# Designing an antibody Fv against a Thermosediminibacter protein

The target is a polymerase beta nucleotidyltransferase domain-containing protein from Thermosediminibacter, possibly a single domain of it.

Target sequence: MARTAKDMTSEERQIYKKFLRQKSILEKKALEERYEEAWNSAKKAAELLYTKFRAERVLVFGSLTDRSRFNKWSDIDIAVSGLADEIFFKAVAEVTSLDSKFKIDLIDLDNCAASLKERIDREGVRM

Starting Fv, numbered sequentially along each chain: VH: QVQLQQSGPDVVRPGVSVKISCKGSGYTSTKILIHWVKQSHAKSLEWIGVILPSKELIKYNQKFKGKAAITVDKSSSTAYLELARLTSEDSAIYYCASFDLDTLKEYWGQGTSVTVSS VL: DIVLTQSPATLSVTPGDSVSLSCRASQTVESFLHWYQQKSHESPRLLIKYASTRESGIPSRFSGSGSGTDFTLSINSVETEDFGMYFCQQLYRVPFTFGAGTKLELK

In silico complex, binder last:
Amino acid sequence: MARTAKDMTSEERQIYKKFLRQKSILEKKALEERYEEAWNSAKKAAELLYTKFRAERVLVFGSLTDRSRFNKWSDIDIAVSGLADEIFFKAVAEVTSLDSKFKIDLIDLDNCAASLKERIDREGVRM
Amino acid sequence: QVQLQQSGPDVVRPGVSVKISCKGSGYTSTKILIHWVKQSHAKSLEWIGVILPSKELIKYNQKFKGKAAITVDKSSSTAYLELARLTSEDSAIYYCASFDLDTLKEYWGQGTSVTVSS
Amino acid sequence: DIVLTQSPATLSVTPGDSVSLSCRASQTVESFLHWYQQKSHESPRLLIKYASTRESGIPSRFSGSGSGTDFTLSINSVETEDFGMYFCQQLYRVPFTFGAGTKLELK
Repeated sequence: MARTAKDMTSEERQIYKKFLRQKSILEKKALEERYEEAWNSAKKAAELLYTKFRAERVLVFGSLTDRSRFNKWSDIDIAVSGLADEIFFKAVAEVTSLDSKFKIDLIDLDNCAASLKERIDREGVRM
Repeated sequence: QVQLQQSGPDVVRPGVSVKISCKGSGYTSTKILIHWVKQSHAKSLEWIGVILPSKELIKYNQKFKGKAAITVDKSSSTAYLELARLTSEDSAIYYCASFDLDTLKEYWGQGTSVTVSS
Repeated sequence: DIVLTQSPATLSVTPGDSVSLSCRASQTVESFLHWYQQKSHESPRLLIKYASTRESGIPSRFSGSGSGTDFTLSINSVETEDFGMYFCQQLYRVPFTFGAGTKLELK
């Protein structure tokens, strides 16, 4: 009943290779669409932080800023400064619920480790 | 109307842990902060920490890190404060308070008295 | 930590008097300051939020003013039910500290 790999014809191997190529193309296209969607969600979050919450600075950091590190599991990492701490809690509640497709991690630059702040200032994209 | 009902042990021995509960009812949103506050015999109020249950985001007063642990059971709308390795300095009334981030309404539990006896 | 200094520690007054309670912050808290009343054997009760906004159900004789570092709670024509402790709290920076309180008592 079962055929082994050495029973495969040349035609069967070519069909399988074509399938793998098509799958790779579809996966690349899906990742590109996800990257664009992730940036659109980050822009909406930044707009909300600036306009409703009066943030001083908003930066995107992490894998969204380096396409080679971005994958289908990537979160959106956003840093904010200039919020009263009570307001930061409201921003977390509202901003991290903007898009069901992505987990948005919001970091308070005014209350984070100095080494993390330095890395964000170096790597982040200011919105 | 929002109500916060607290429970937990009253008199405890030194060195053990205690867990105080704060059961909420009547919440109209998920954007609720739960604060914990200690009031010592001298009437001073100390802020212990806060949790945003919907995101499980917790912040502590550094003075209470290692002493206090805040948790939540979202299915029962109950927040908890655990106090570790109790000493006489932990004897106080412990309050929970809810704050609605949209309506800006605030409600307090009745308080839980903890007495650490030798 | 932001220190809130309340003064005076005790106010002795007669019903009908008008009083002012002070809360001074060690650094700016903008308007993120709340005022609470606590009567004997009761939980704190929010009176004024964000420096000047009266909580619903709070009598109009209570008012708050100030911003930055200097804040005032005013009570016009004190009533007998107003006696008790008054605390300020800042919500600008964790830890959300309280002042030591002002006791309002019958003269």

All structures and binding outcomes here are computed predictions, not measurements.

## 1. Light Y92W + R93T

Light Tyr92 rests on target Ala84 and forms a backbone hydrogen bond with Asp85, while light Arg93 makes a salt bridge to Asp85. What do tryptophan and threonine do here?

Prediction: Binding is much weaker, with no reliable pose, so the starting design remains the baseline. Losing the salt bridge is a plausible cause, though the bulkier ring may also contribute.

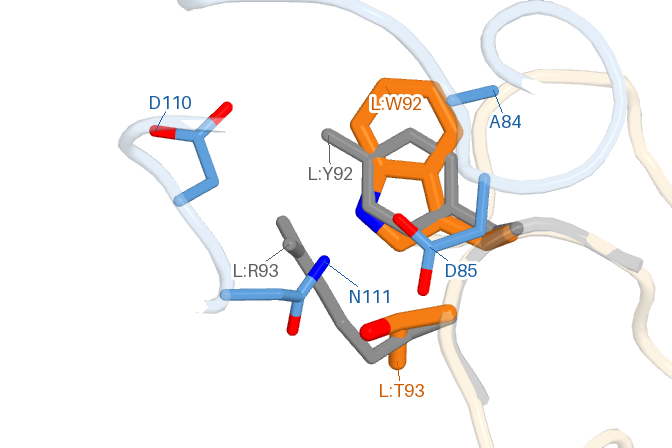
Light Y92W + R93T superimposed near target Ala84 and Asp85, with old side chains gray, new ones orange and target residues blue. Throughout, dashed lines are the polar contacts of just the one model drawn; the text counts only contacts that most of the models share.

## 2. Heavy K55N + E56V

Heavy Lys55 touches target Val92 and hydrogen-bonds to Thr96; heavy Glu56 has no lasting contact. How do asparagine and valine compare?

Prediction: Binding is stronger, and this mutant becomes the baseline. Asn55 keeps the lysine's contacts, while Val56 stays off the target. Heavy Leu52 now meets target Phe89, and light Arg93 hydrogen-bonds to the Leu83 backbone. The loop may seat better, but neither mutation can be credited alone.

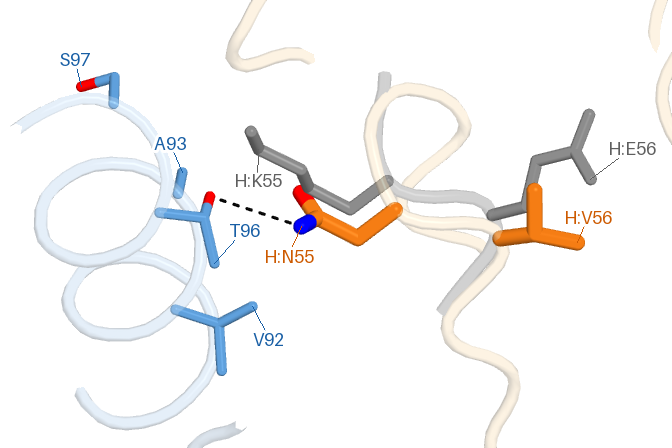
Heavy K55N + E56V near target Val92 and Thr96.

## 3. Light Y50V + F96L

Light Tyr50 lies against target Glu86 and hydrogen-bonds to it, and light Phe96 covers Asp85 and Glu86. Can aliphatic side chains replace these rings?

Prediction: The mutant has no dependable pose and much weaker predicted binding. Valine cannot supply the hydroxyl, and both replacements probably leave gaps around Glu86.

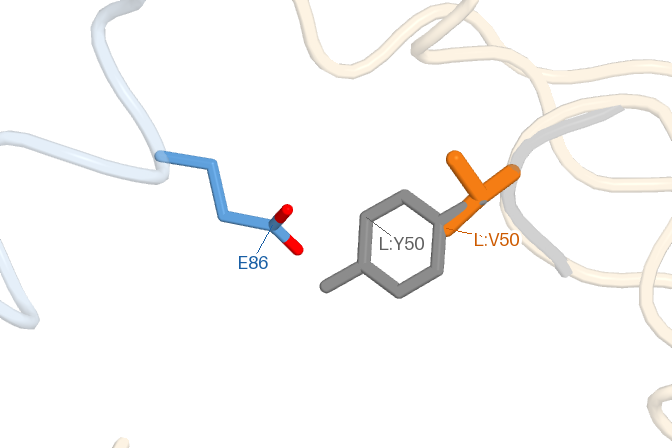
Light Y50V superimposed near target Glu86.

## 4. Heavy L101V + light Y92S

Heavy Leu101 contacts target Phe89 and Lys90, with a backbone hydrogen bond to the latter. Light Tyr92 sits at Ala84 and Asp85. What happens when both shrink?

Prediction: Binding becomes far weaker, and the pose is uncertain. The backbone groups remain available, so lost side-chain packing at either site may be responsible.

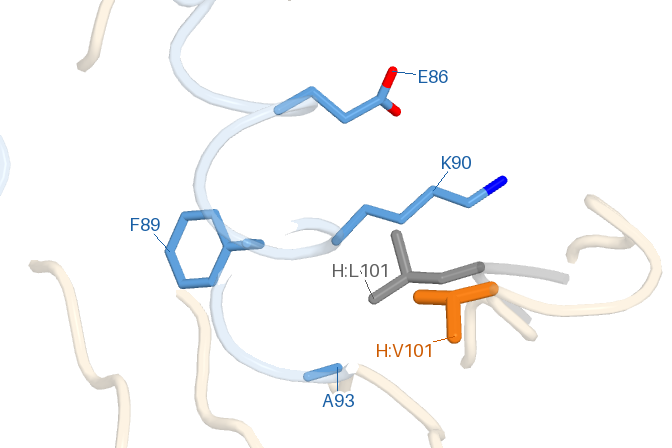
Heavy L101V superimposed near target Phe89 and Lys90.

## 5. Heavy L33P + K59G

Heavy Leu33 and Lys59 both press against target Phe89. How do proline and glycine fare?

Prediction: Much weaker binding results, without a trustworthy pose. Both mutations remove carbon surface that can cover the phenyl ring, and either could alter the backbone's shape.

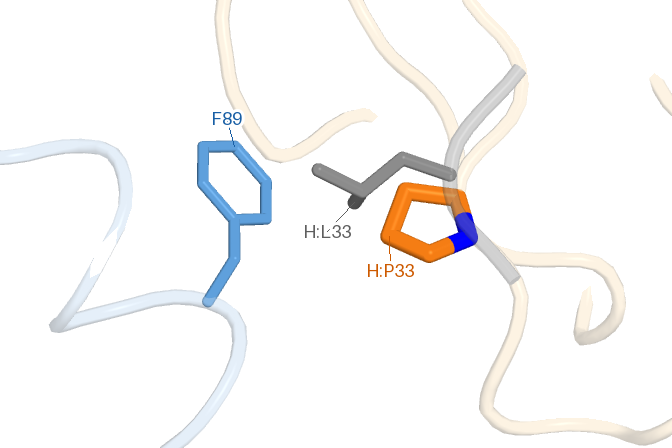
Heavy L33P superimposed near target Phe89.

## 6. Heavy K31P + light F96I

Heavy Lys31 touches target Ala93, and light Phe96 lies over Asp85 and Glu86. What follows from proline and isoleucine?

Prediction: Binding is far weaker, and no pose is convincing. As in mutant 3, removing the Phe96 ring may matter, but proline could also distort heavy CDR1.

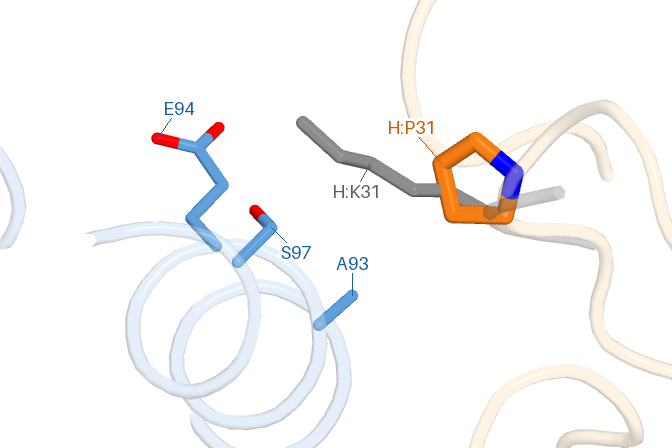
Heavy K31P near target Ala93 and Glu94.

## 7. Heavy L101Y + D102E

Heavy Leu101 meets target Phe89 and Lys90, while heavy Asp102 sits near the like-charged Glu94. What do larger side chains do in heavy CDR3?

Prediction: Binding is weaker, so the baseline stays. Tyr101 touches Lys90 and Ala93 but gives up Phe89 and the backbone hydrogen bond; Glu102 makes no persistent contact. Heavy Phe99 and light Tyr50 reach Lys90, and light Val94 reaches Phe89. However, heavy Lys31 leaves Ala93, and heavy Leu52 and Asn55 leave Val92. The added bulk may shift the binder along the helix.

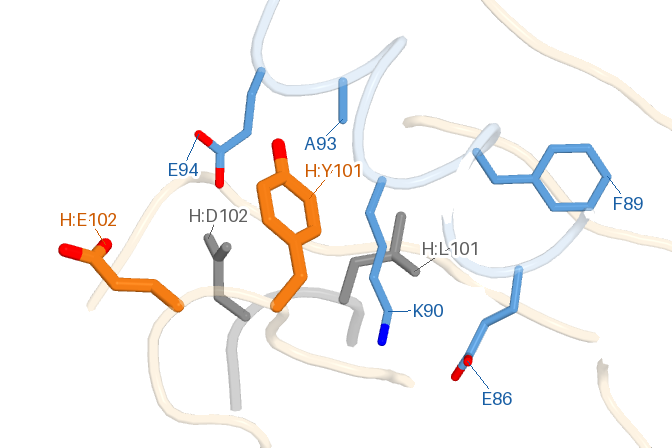
Heavy L101Y + D102E near target Phe89, Lys90, Ala93 and Glu94.

## 8. Light R93E

Light Arg93 pairs with target Asp85 and hydrogen-bonds to the Leu83 backbone. What does reversing its charge do?

Prediction: This mutation alone makes binding much weaker and leaves the pose unresolved. Glutamate probably repels Asp85 and cannot donate the hydrogen bond. Losing this arginine could also account for mutant 1.

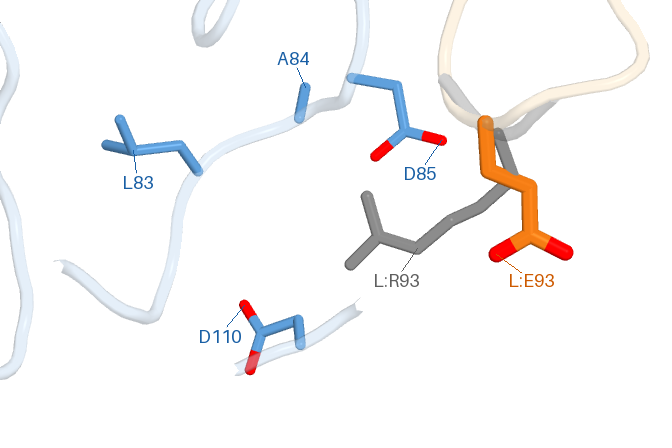
Light R93E superimposed near target Leu83, Asp85 and Asp110.

## 9. Light Y92F + V94D

Light Tyr92 contacts target Ala84 and Asp85. Light Val94 leans on Asp85 and hydrogen-bonds to it through its own backbone. How do phenylalanine and aspartate compare?

Prediction: No reliable pose emerges, and binding is far weaker. Another carboxylate beside Asp85 is the likelier problem, although the missing tyrosine hydroxyl is not tested separately.

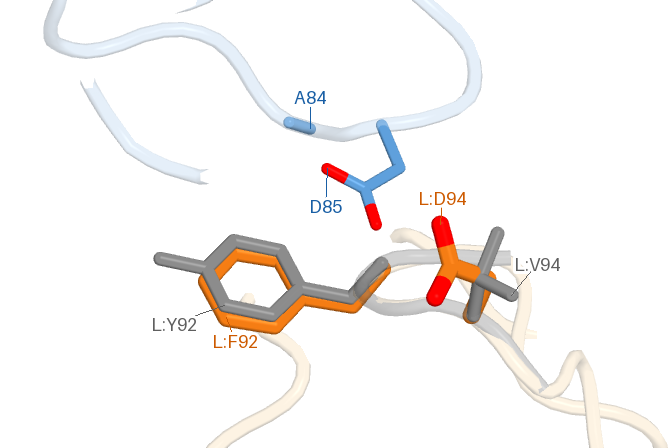
Light Y92F + V94D superimposed near target Ala84 and Asp85.

## 10. Heavy K31S + N55K

Heavy Lys31 touches target Ala93, and heavy Asn55 contacts Val92 and Thr96. What happens with serine at 31 and lysine back at 55?

Prediction: The pair gives much weaker binding and an uncertain pose. Lys55 is compatible with the starting pose, which casts suspicion on losing Lys31, but the two effects cannot be separated.

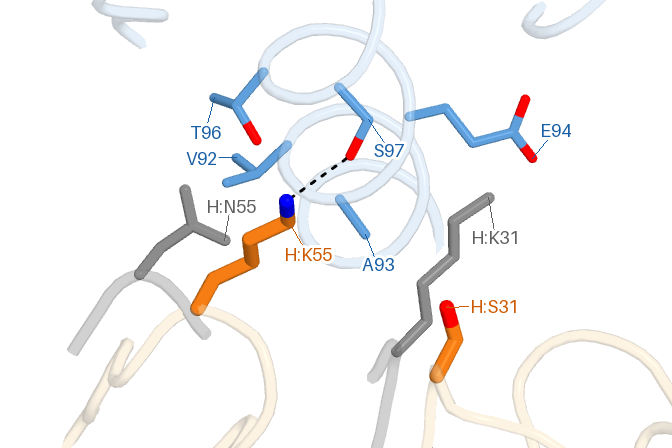
Heavy K31S + N55K near target Val92, Ala93, Glu94 and Thr96.

## 11. Light S31N

Light Ser31, in CDR1, has no consistent target contact. Does asparagine make a difference?

Prediction: Binding is essentially unchanged, and the baseline is kept. Asn31 also stays clear of the target, which probably explains the tolerance. Heavy Leu101 loses contact with target Phe89 at no evident cost.

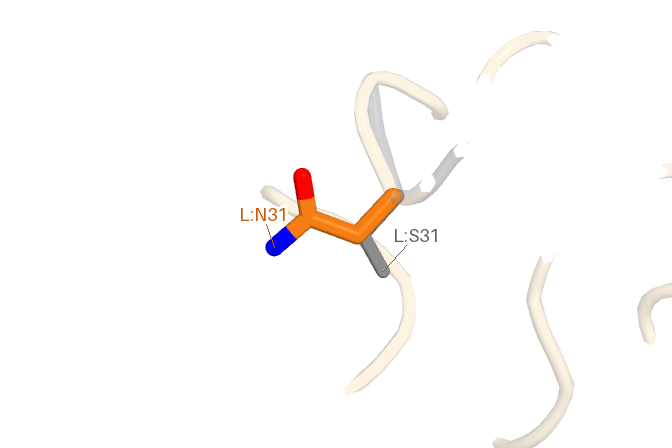
Light S31N, with no target residue close enough to draw.

## 12. Heavy L33S + light F32W

Heavy Leu33 contacts target Phe89, and light Phe32 fits against Ala84 and Ile87. What comes of serine and tryptophan?

Prediction: Binding turns far weaker, with no credible pose. Serine offers Phe89 little hydrophobic surface, and tryptophan may crowd its site; either could be enough.

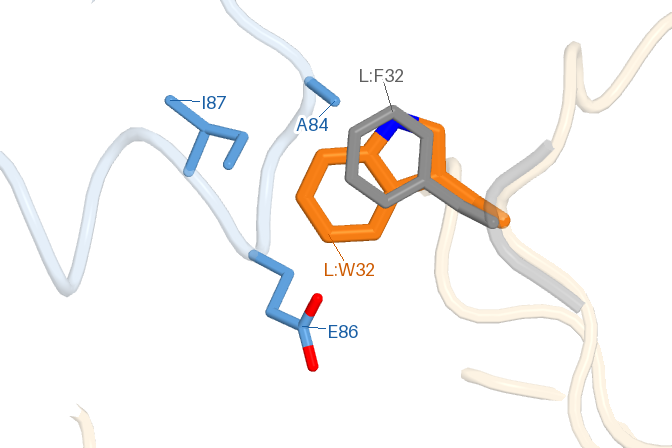
Light F32W superimposed near target Ala84 and Ile87.

## 13. Heavy L33R

Heavy Leu33 lies against target Phe89. How does a long, charged arginine behave there?

Prediction: Binding is much weaker. The Fv adopts a different pose, in which Arg33 forms a salt bridge with target Glu12. Together with mutants 5 and 12, this suggests that the Phe89 site needs a nonpolar side chain of about leucine's size.

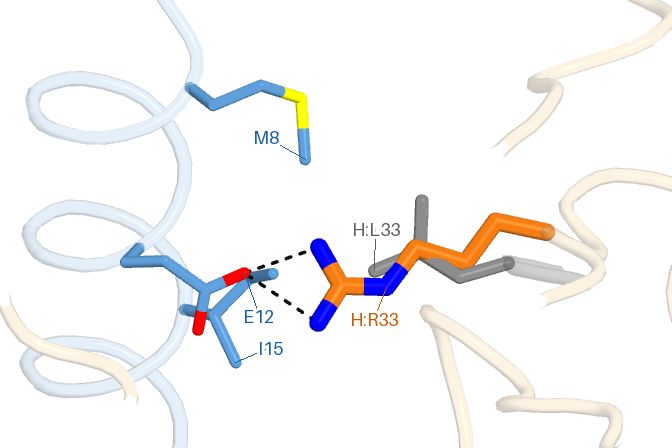
Heavy L33R superimposed near target Met8, Glu12 and Ile15.

## 14. Light E30R

Light Glu30 makes no sustained contact with the target. What does reversing its charge do?

Prediction: Stronger binding makes this mutant the baseline. Arg30 only grazes target Gly82, so contacts hardly explain the gain. A positive charge may better suit the region around the acidic Asp85 and Glu86.

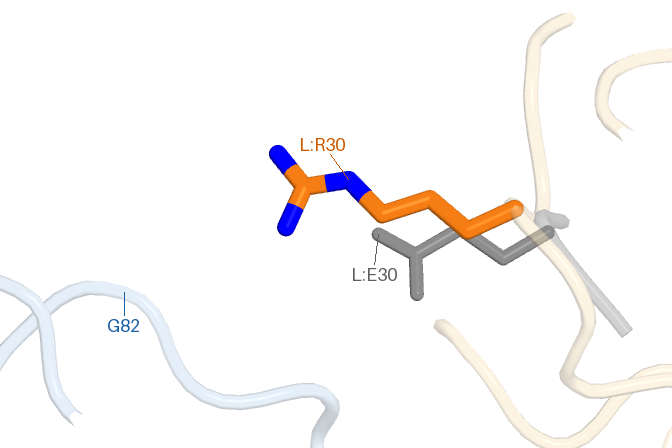
Light E30R near target Gly82.

## 15. Light S31N + L91R

Light Ser31 has no regular target partner. Light Leu91 rests on target Glu86, and their backbones share a hydrogen bond. What do asparagine and arginine bring?

Prediction: Binding is stronger, and both mutations are kept. Arg91 still lies against Glu86, with a salt bridge replacing the backbone hydrogen bond. Heavy Phe99 gains packing on Glu86 as light Tyr50 loses it. Asn31 remains off the target and is neutral in mutant 11, so the new charge pair probably drives the gain.

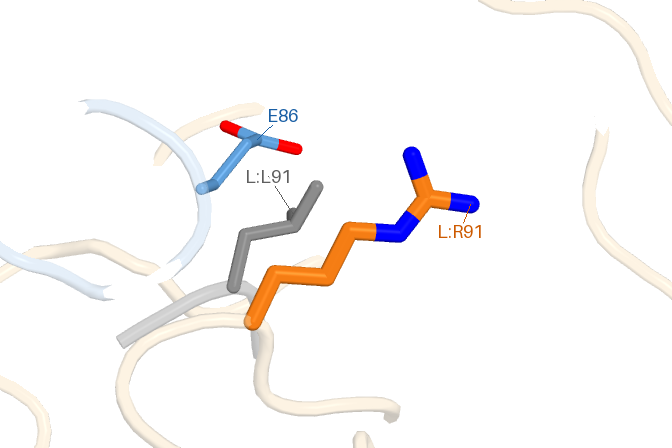
Light L91R near target Glu86.

## The best design

The best design carries heavy K55N + E56V and light E30R + S31N + L91R. Its modelled interface is confident, and its predicted binding is much stronger than the starting design's.

Final sequence: VH: QVQLQQSGPDVVRPGVSVKISCKGSGYTSTKILIHWVKQSHAKSLEWIGVILPSNVLIKYNQKFKGKAAITVDKSSSTAYLELARLTSEDSAIYYCASFDLDTLKEYWGQGTSVTVSS VL: DIVLTQSPATLSVTPGDSVSLSCRASQTVRNFLHWYQQKSHESPRLLIKYASTRESGIPSRFSGSGSGTDFTLSINSVETEDFGMYFCQQRYRVPFTFGAGTKLELK

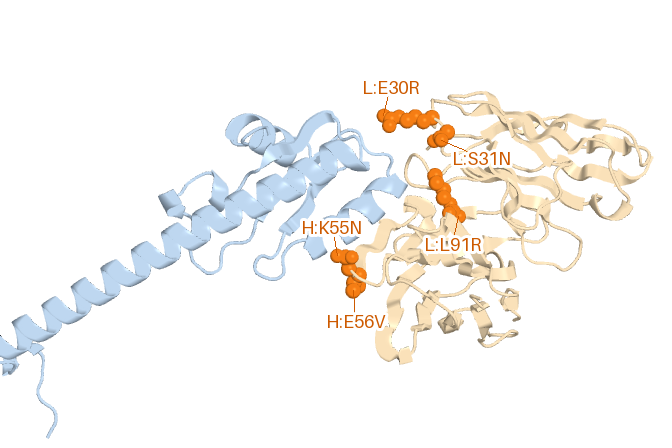
The final complex, with the target pale blue, the binder pale orange and the mutated side chains as orange spheres.

## What the target wants

At target Asp85 and Glu86, the predictions favor positive charge, supplied by light Arg93 and Arg91, with Arg30 toward the edge. Light Tyr50 donates a hydrogen bond to Glu86, light Tyr92 and Val94 hold Asp85 through their backbones, and light Phe96 covers both acids. Light Phe32 provides aromatic packing for Ala84 and Ile87.

At target Phe89, they favor nonpolar surface from heavy Leu33, Val50, Leu52, Leu57, Leu101 and the stem of Lys59. Farther along the helix, polar heavy Asn55 suits Thr96, while heavy Lys31 and Asp102 form salt bridges with Glu94 and Lys90, respectively.

The predictions argue against acids near Asp85, especially at light 93, and against arginine at heavy 33. Evidence from paired mutations, which is less certain, also discourages shrinking heavy Leu33, resizing heavy Leu101, placing proline in heavy CDR1, and replacing heavy Lys31 or the light-chain aromatics.